Engineer: The target is CysO-cysteine peptidase from Pseudomonadota: MLTLPTDVVDTIVRHAHDAHPLECCGIIAGTADGSPPSRVVPMRNAAQSQTFFQFDAAEQLRVWRDLDARDEAPVVIYHSHTASAARPSRTDIAYAAAHPDAYHLIIATDPRFEPTLRCYLIVNGIATETPLKIGA

The starting binder is a nanobody, numbered sequentially along its chain: QVQLQESGGGLVQPGGSLRLSCAASGFIDSILLLRWYRQAPGEEREFVAFIDFATDKTNYADSVKGRFTISRDNGKNTLYLQMNSLKPEDTAVYFCVAYSRDVKVSWGQGTQVTVSS

This is the structural model for those sequences.
């Protein structure tokens, strides 16, 4: 369902491990032409938390403005979990309500948990895991 | 799949040094990063050190900063951990851990480090 280029996966996984033990977050921008989304925009976790993420409001405004100027959308919203599986928490689901069309990608940096990268659609408070293909 | 083999552990006196090695084999082109973890008896696994293979940026747990150095062998799939000024609290099984693009984590078998007088 979601396909990501290898360099995108490398970038977001590095971002997550660089931030550990704090949660990282960001987006992957894509165009309307149906290509796999390929432009990673790392964003500051305004919560500065090991268990929770939140975009900085001023940065989010700037990034969304830039997306509009480029005719792009935030196709993927990603964040990391540092001590739990790559499964959205209730807080993650509540936060995702503003972005029902985006894929929600979670990176687990704690080596106890596999898969280390999982993808969800979150609609009306229900998270449904979707297939993730890496490469191509 | 990725296979990891640690070596270099042993018994050492406080203040001593050891160098651990982690050799990776199998689908090594899928490896994004390698990390060192350790586990003391009765405790949870604890992050020790990591090196980013793309940038050579390093990161260390506060408890080992200034005493431990992580490095890797260019052109070979070997990760090293140089441990200096060892303390009894460094006594643990040390594990190499690989994160791969196929969303898997591979653990080595571990190598025992014992610091006692």
């Amino acid at each position: 369902m979601l396909t990501l280029p290898t360099d995108v996966v490398d970038t977001i996984v590095r971002h997550a491990h660089d931030a550990h033990p704090l949660e990282c977050c960001g987006i992957i921008a894509g165009t309307a032409d149906g290509s796999p989304p390929s432009r990673v925009v790392p964003m500051r976790n305004a919560a500065q938390s090991q268990t929770f993420f939140q975009f900085d409001a001023a940065e989010q405004l700037r990034v969304w403005r830039d997306l509009d100027a480029r005719d792009e959308a935030p196709v993927v919203i990603y964040h990391s979990h540092t001590a739990s599986a790559a499964r959205p928490s209730r807080t993650d689901i509540a936060y995702a309500a503003a972005h029902p069309d985006a894929y929600h990608l979670i990176i687990a940096t704690d080596p106890r948990f596999e898969p280390t990268l999982r993808c969800y659609l979150i609609v009306n408070g229900i998270a449904t895991e979707t297939p993730l293909k890496i490469g191509a | 799949q990725v296979q990891l083999q640690e070596s270099g552990g042993g018994l050492v006196q406080p203040g001593g040094s050891l160098r651990l090695s982690c050799a990776a084999s199998g689908f090594i082109d899928s490896i994004l990063l390698l990390r060192w973890y350790r586990q003391a008896p009765g405790e949870e696994r604890e992050f020790v050190a990591f090196i980013d293979f793309a940038t050579d940026k390093t990161n260390y747990a506060d408890s080992v900063k200034g005493r431990f150095t992580i490095s890797r062998d260019n052109g070979k799939n070997t990760l090293y951990l140089q441990m200096n000024s060892l303390k009894p609290e460094d006594t643990a099984v040390y594990f190499c851990v690989a994160y791969s693009r196929d969303v898997k984590v591979s653990w080595g078998q571990g190598t025992q480090v014992t610091v006692s007088s």

How does it sit?

Analyst: CDR1 and CDR2 lie against a target helix bearing Arg14, His17 and Asp18. CDR3 follows the target's stretch from Thr109 to Leu117 and also reaches its Thr6 and Asp10. All structures and all verdicts on binding here are computed, not measured.

Engineer: Where does Y99K land relative to the starting design?

Analyst: Far below it in predicted binding. The binder's CDR3 Tyr99 packs against the target's His17, Thr109, Pro111 and Thr116 and hydrogen-bonds to the Thr109 backbone. Lysine yields no reliable pose, perhaps because a flexible, charged chain cannot replace the ring.

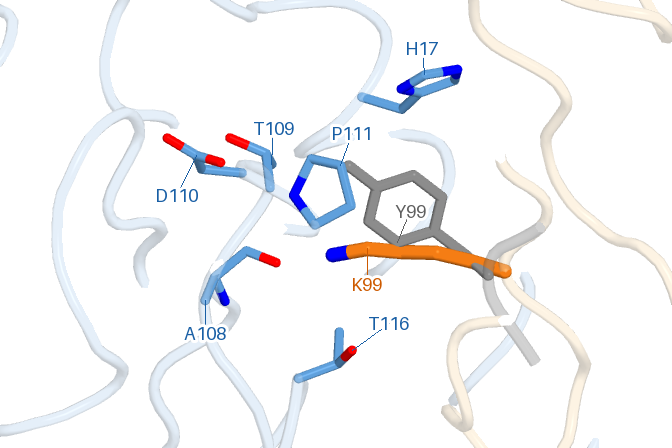
Y99K beside the target's His17, Thr109, Pro111 and Thr116, with the old side chain gray, the new one orange and target residues blue. Each close-up shows one of several predicted models, with close polar atoms joined by dashes; a bond that most other predictions lack is treated as absent in the text.

Engineer: How would you classify the effect of R35K/V97S?

Analyst: Predicted binding is about unchanged, so the parent sequence, the best so far, stays. In CDR1, Lys35 keeps arginine's packing and hydrogen bond with the target's His17 but loses the bond to its Thr109 backbone. CDR3 Val97 only grazes the target's Pro111, and serine makes no lasting contact. The binder's Tyr99 also loses some packing, apparently at little net cost.

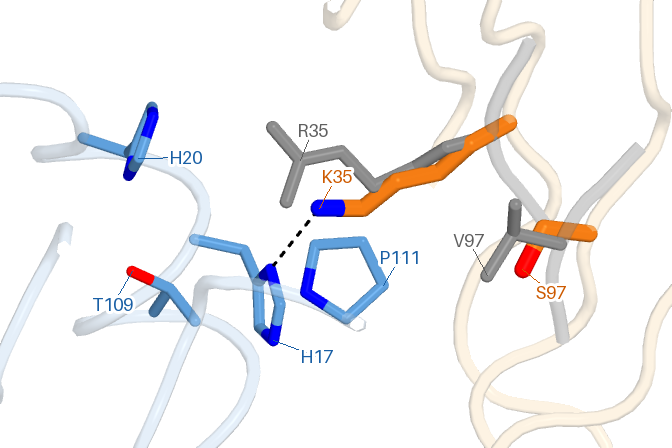
R35K/V97S with the target's His17, His20, Thr109 and Pro111.

Engineer: Is T55P/R101Y predicted to be the better binder?

Analyst: Yes, by a wide margin, and it becomes the parent sequence. CDR3 Arg101 touches the target's Thr6 and forms a salt bridge with its Asp10. Tyrosine packs along Thr6, Val9 and Asp10 and hydrogen-bonds to Asp10, so a ring may suit this helix face. CDR2 position 55 goes from no stable contact to brushing the target's Arg14. Proline might stiffen that loop, so the credit cannot be divided.

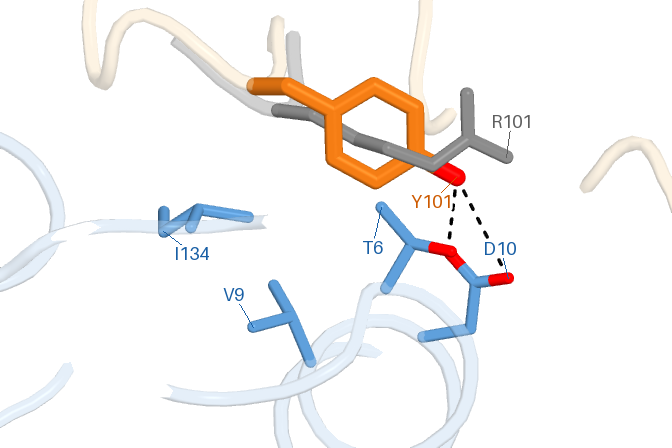
R101Y with the target's Thr6, Val9 and Asp10.

Engineer: Does Y99I/V105I leave binding unchanged?

Analyst: No, predicted binding falls sharply. Besides Tyr99, this replaces CDR3 Val105, which packs on the target's Pro111 and Glu114 and hydrogen-bonds to Glu114 through its backbone. No dependable pose emerges. Losing the ring is a plausible cause, though a bulkier residue at 105 could contribute.

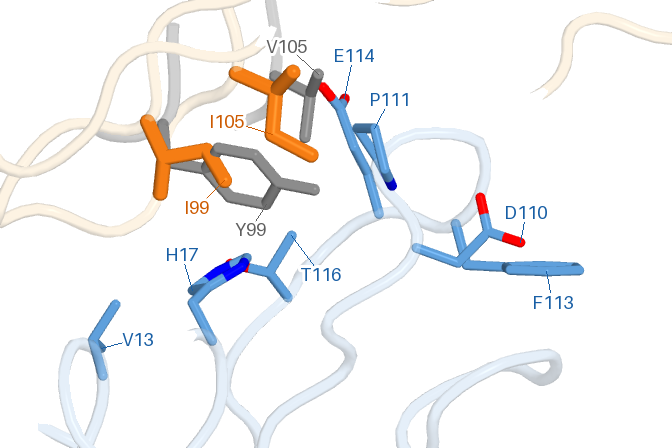
Y99I/V105I with the target's His17, Pro111, Glu114 and Thr116.

Engineer: Where does Y99V alone land?

Analyst: Far below the parent sequence in the prediction, with no settled pose. Valine is hydrophobic but probably too short to span the target's His17 and Pro111, and it has no hydroxyl to offer the Thr109 backbone.

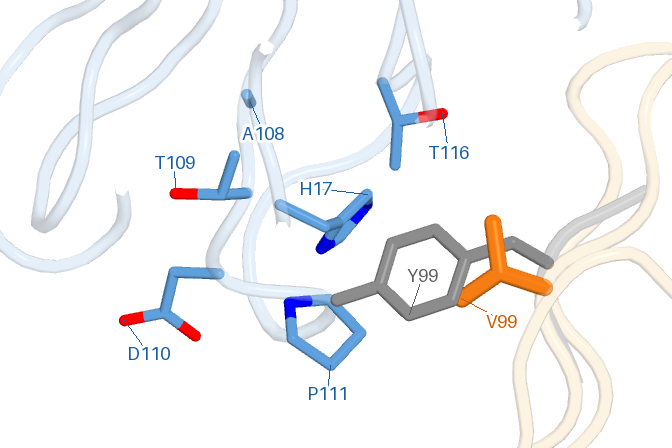
Y99V with the target's His17, Thr109, Pro111 and Thr116.

Engineer: Does K104R increase, decrease or preserve binding?

Analyst: It increases predicted binding and is carried forward. Both side chains at this CDR3 position pack against the target's Glu114, and the binder's Lys57 now also touches the target's Arg14. Arginine's broad, charged tip may suit the acidic neighbor, but no new salt bridge appears, so the contacts explain little.

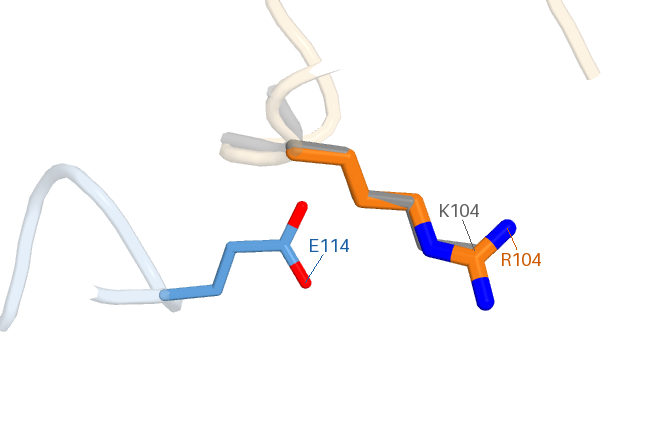
K104R with the target's Glu114.

Engineer: Is N59D/R104K predicted to bind better?

Analyst: No, far worse, and it has no credible pose. Position 104 merely returns to the lysine of the previous parent sequence, which points to N59D. CDR2 Asn59 hydrogen-bonds to the target's Asp18, and aspartate likely replaces that bond with repulsion between negative charges.

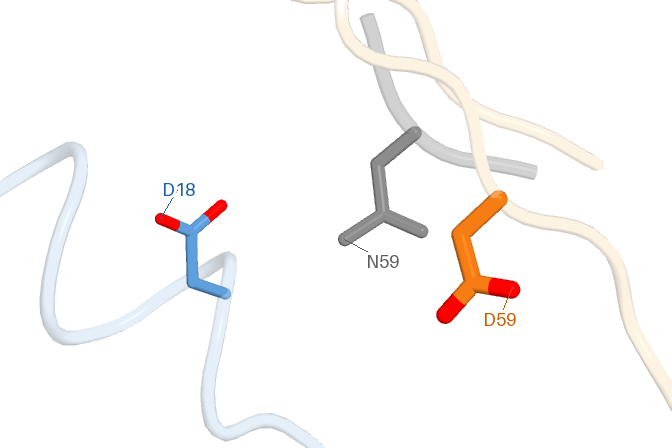
N59D with the target's Asp18.

Engineer: Does F53W/S100L leave binding where it is?

Analyst: No, predicted binding goes up, making this the parent sequence. CDR2 Phe53 has no persistent contact, whereas tryptophan packs on the target's Arg14, as large aromatic rings often do with arginine. CDR3 Ser100 grazes the target's Thr116, while leucine makes no lasting contact. Elsewhere, the binder's framework Glu44 gains a salt bridge to the target's Arg112 and its Phe47 packs on the target's His20, though its Tyr101 leaves Val9. Tryptophan is the more visible contributor, but it is not isolated.

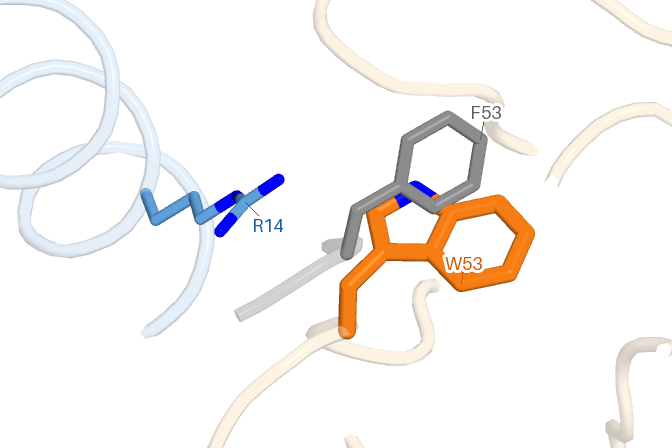
F53W with the target's Arg14, the old binder laid onto the new pose.

Engineer: Where does W53F/K57T stand against that?

Analyst: Far lower in predicted binding. Phenylalanine gives up the packing on the target's Arg14, and threonine loses CDR2 Lys57's salt bridge to the target's Asp18. Both losses weaken the hold on the same helix, and a new backbone hydrogen bond from the binder's Ala54 to Arg14 apparently cannot compensate.

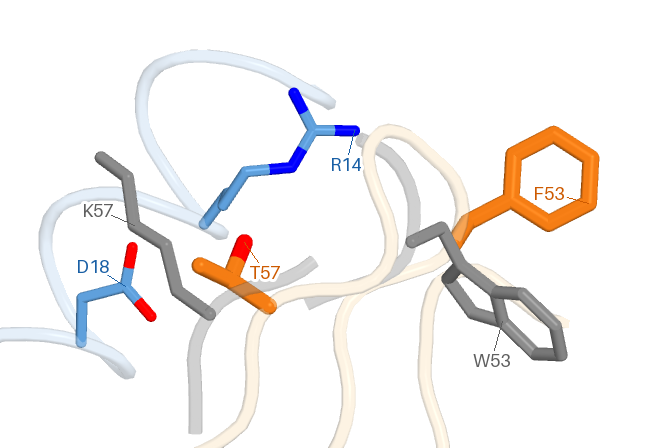
W53F/K57T with the target's Arg14 and Asp18.

Engineer: How would you classify W53S/R104I?

Analyst: As a large predicted decrease, with no trustworthy pose. Serine removes the ring lying against the target's Arg14, and isoleucine removes the positive charge beside its Glu114. Either could be responsible.

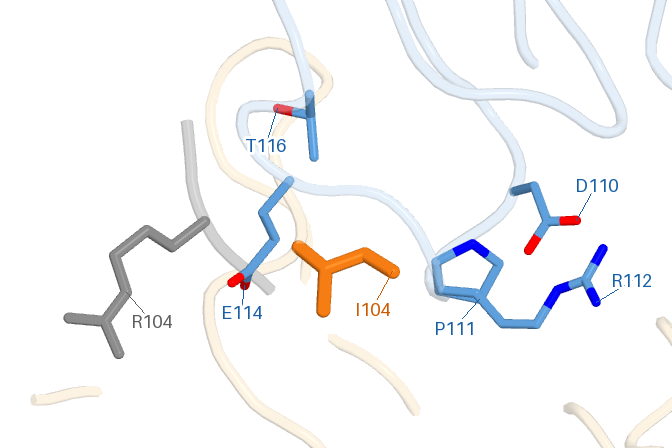
R104I with the target's Pro111, Arg112 and Glu114, the variant laid onto the earlier design's pose.

Engineer: Is K57S predicted to be an improvement?

Analyst: No, it is far worse. Serine still hydrogen-bonds to the target's Asp18, but the salt bridge is gone, and the binder's Trp53 loses its packing on the target's Arg14. Together with the threonine design, this suggests that a short hydroxyl side chain cannot supply lysine's reach and charge.

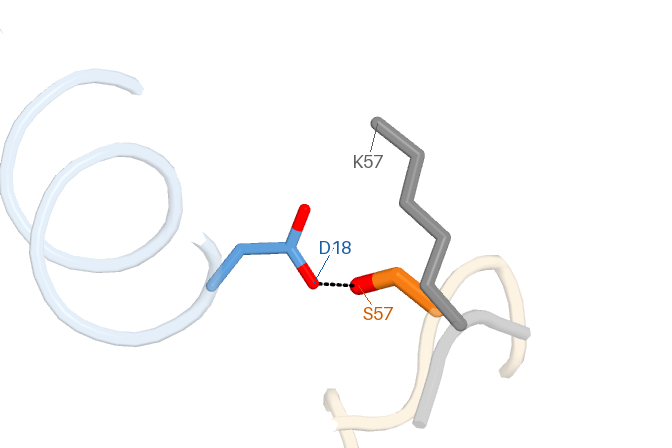
K57S with the target's Asp18.

Engineer: Does D52T leave binding unchanged?

Analyst: No, predicted binding goes down. CDR2 Asp52 sits close to the like-charged Asp18 of the target, but it also packs there and forms a salt bridge with the target's Arg14. Threonine only brushes Arg14, the binder's Lys57 now lies near that positive charge, and the Glu44 and Phe47 contacts disappear. The aspartate's attraction seems to outweigh its repulsion.

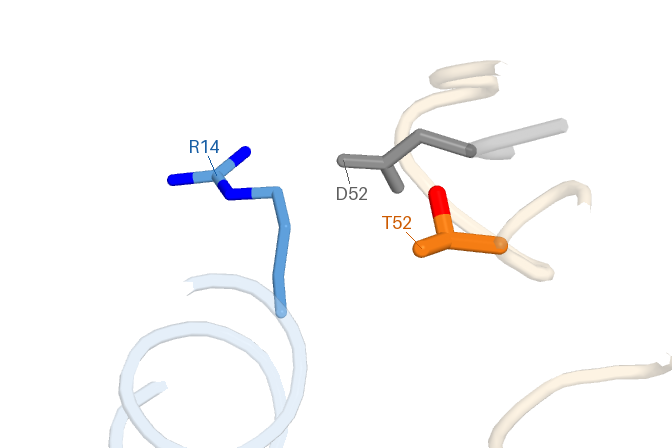
D52T with the target's Arg14, the old binder laid onto the new pose.

Engineer: Where does N59R/V103D land?

Analyst: Far below the parent sequence, by prediction, and without a reliable pose. The binder's Asn59 hydrogen-bonds to the target backbone at His17, Asp18 and His20, where arginine may be too long. CDR3 Val103 packs on the target's Pro115 and Leu117 and pairs backbones with Thr116, so aspartate would put a charge against a nonpolar patch. Their effects cannot be separated.

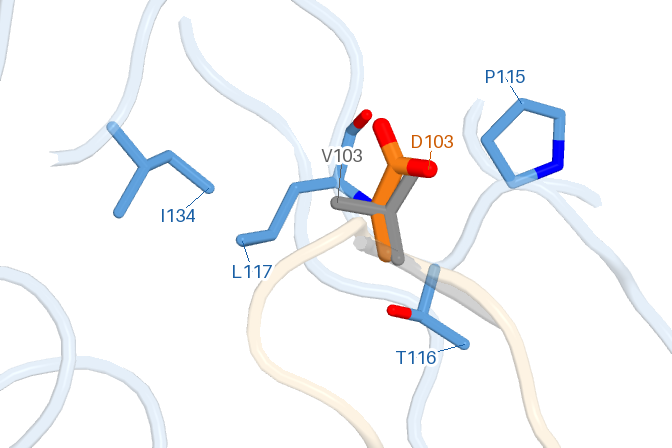
V103D with the target's Pro115, Thr116 and Leu117.

Engineer: Which way does W53D/Y101V move binding?

Analyst: Steeply down in the prediction, with no convincing pose. Aspartate could in principle pair with the target's Arg14, but it lacks tryptophan's broad surface. Valine lacks tyrosine's reach across the target's Thr6 and Asp10, and its hydroxyl. Either lost ring could matter.

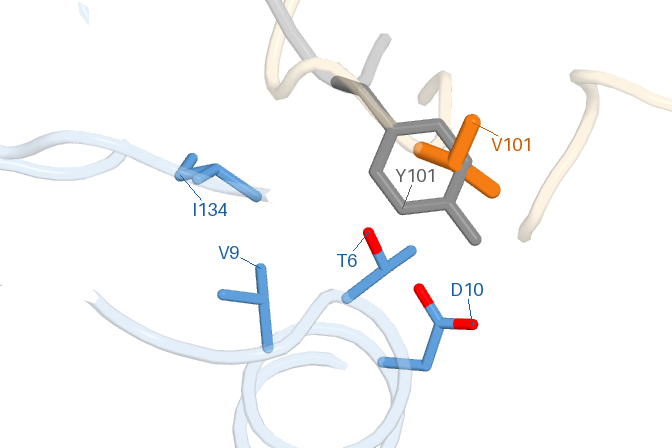
Y101V with the target's Thr6, Val9 and Asp10.

Engineer: Is Y99Q predicted to be the better binder?

Analyst: No, it is far worse and finds no dependable pose. Glutamine can hydrogen-bond but has no ring to lay against the target's His17 and Pro111. With lysine, isoleucine and valine designs faring similarly, tyrosine's combination of shape and hydroxyl looks important.

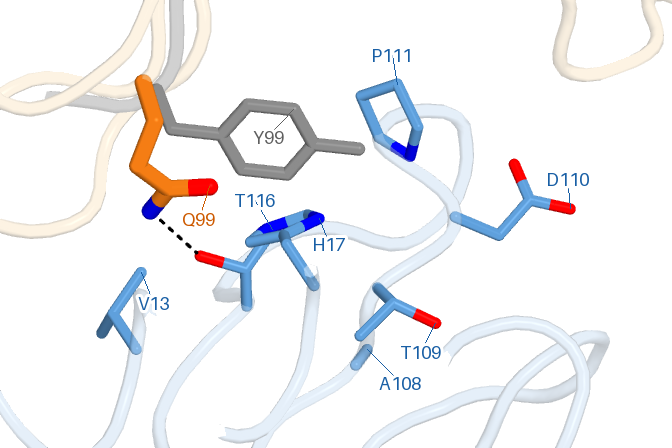
Y99Q with the target's His17, Thr109, Pro111 and Thr116.

Engineer: Which design is best overall?

Analyst: The one carrying F53W/T55P/S100L/R101Y/K104R, with a confidently modelled interface and far better predicted binding than the start: QVQLQESGGGLVQPGGSLRLSCAASGFIDSILLLRWYRQAPGEEREFVAFIDWAPDKTNYADSVKGRFTISRDNGKNTLYLQMNSLKPEDTAVYFCVAYLYDVRVSWGQGTQVTVSS

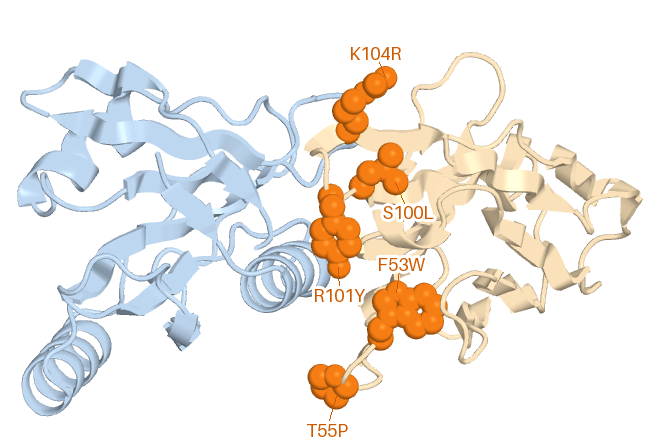
The whole final complex, with the target pale blue, the binder pale orange and the side chains that differ from the start as orange spheres.

Engineer: What does this target want from a binder?

Analyst: In CDR3, the predictions favor Tyr99 between the target's His17 and Pro111, and arginine over lysine at 104 beside its Glu114. In CDR2, they favor Asp52 against the target's Arg14, Lys57 pairing with its Asp18, and neutral Asn59 bonding to the nearby backbone.

With less certainty, since these positions change only alongside others, they favor Trp53 on the target's Arg14, Tyr101 on its Thr6 and Asp10, and nonpolar Val103 and Val105 along its Pro111 to Leu117 stretch. Positions 35 and 97 tolerate lysine and serine together. The predictions argue against giving up the ring at 99, putting a negative charge at 59, or neutralizing 52 or 57.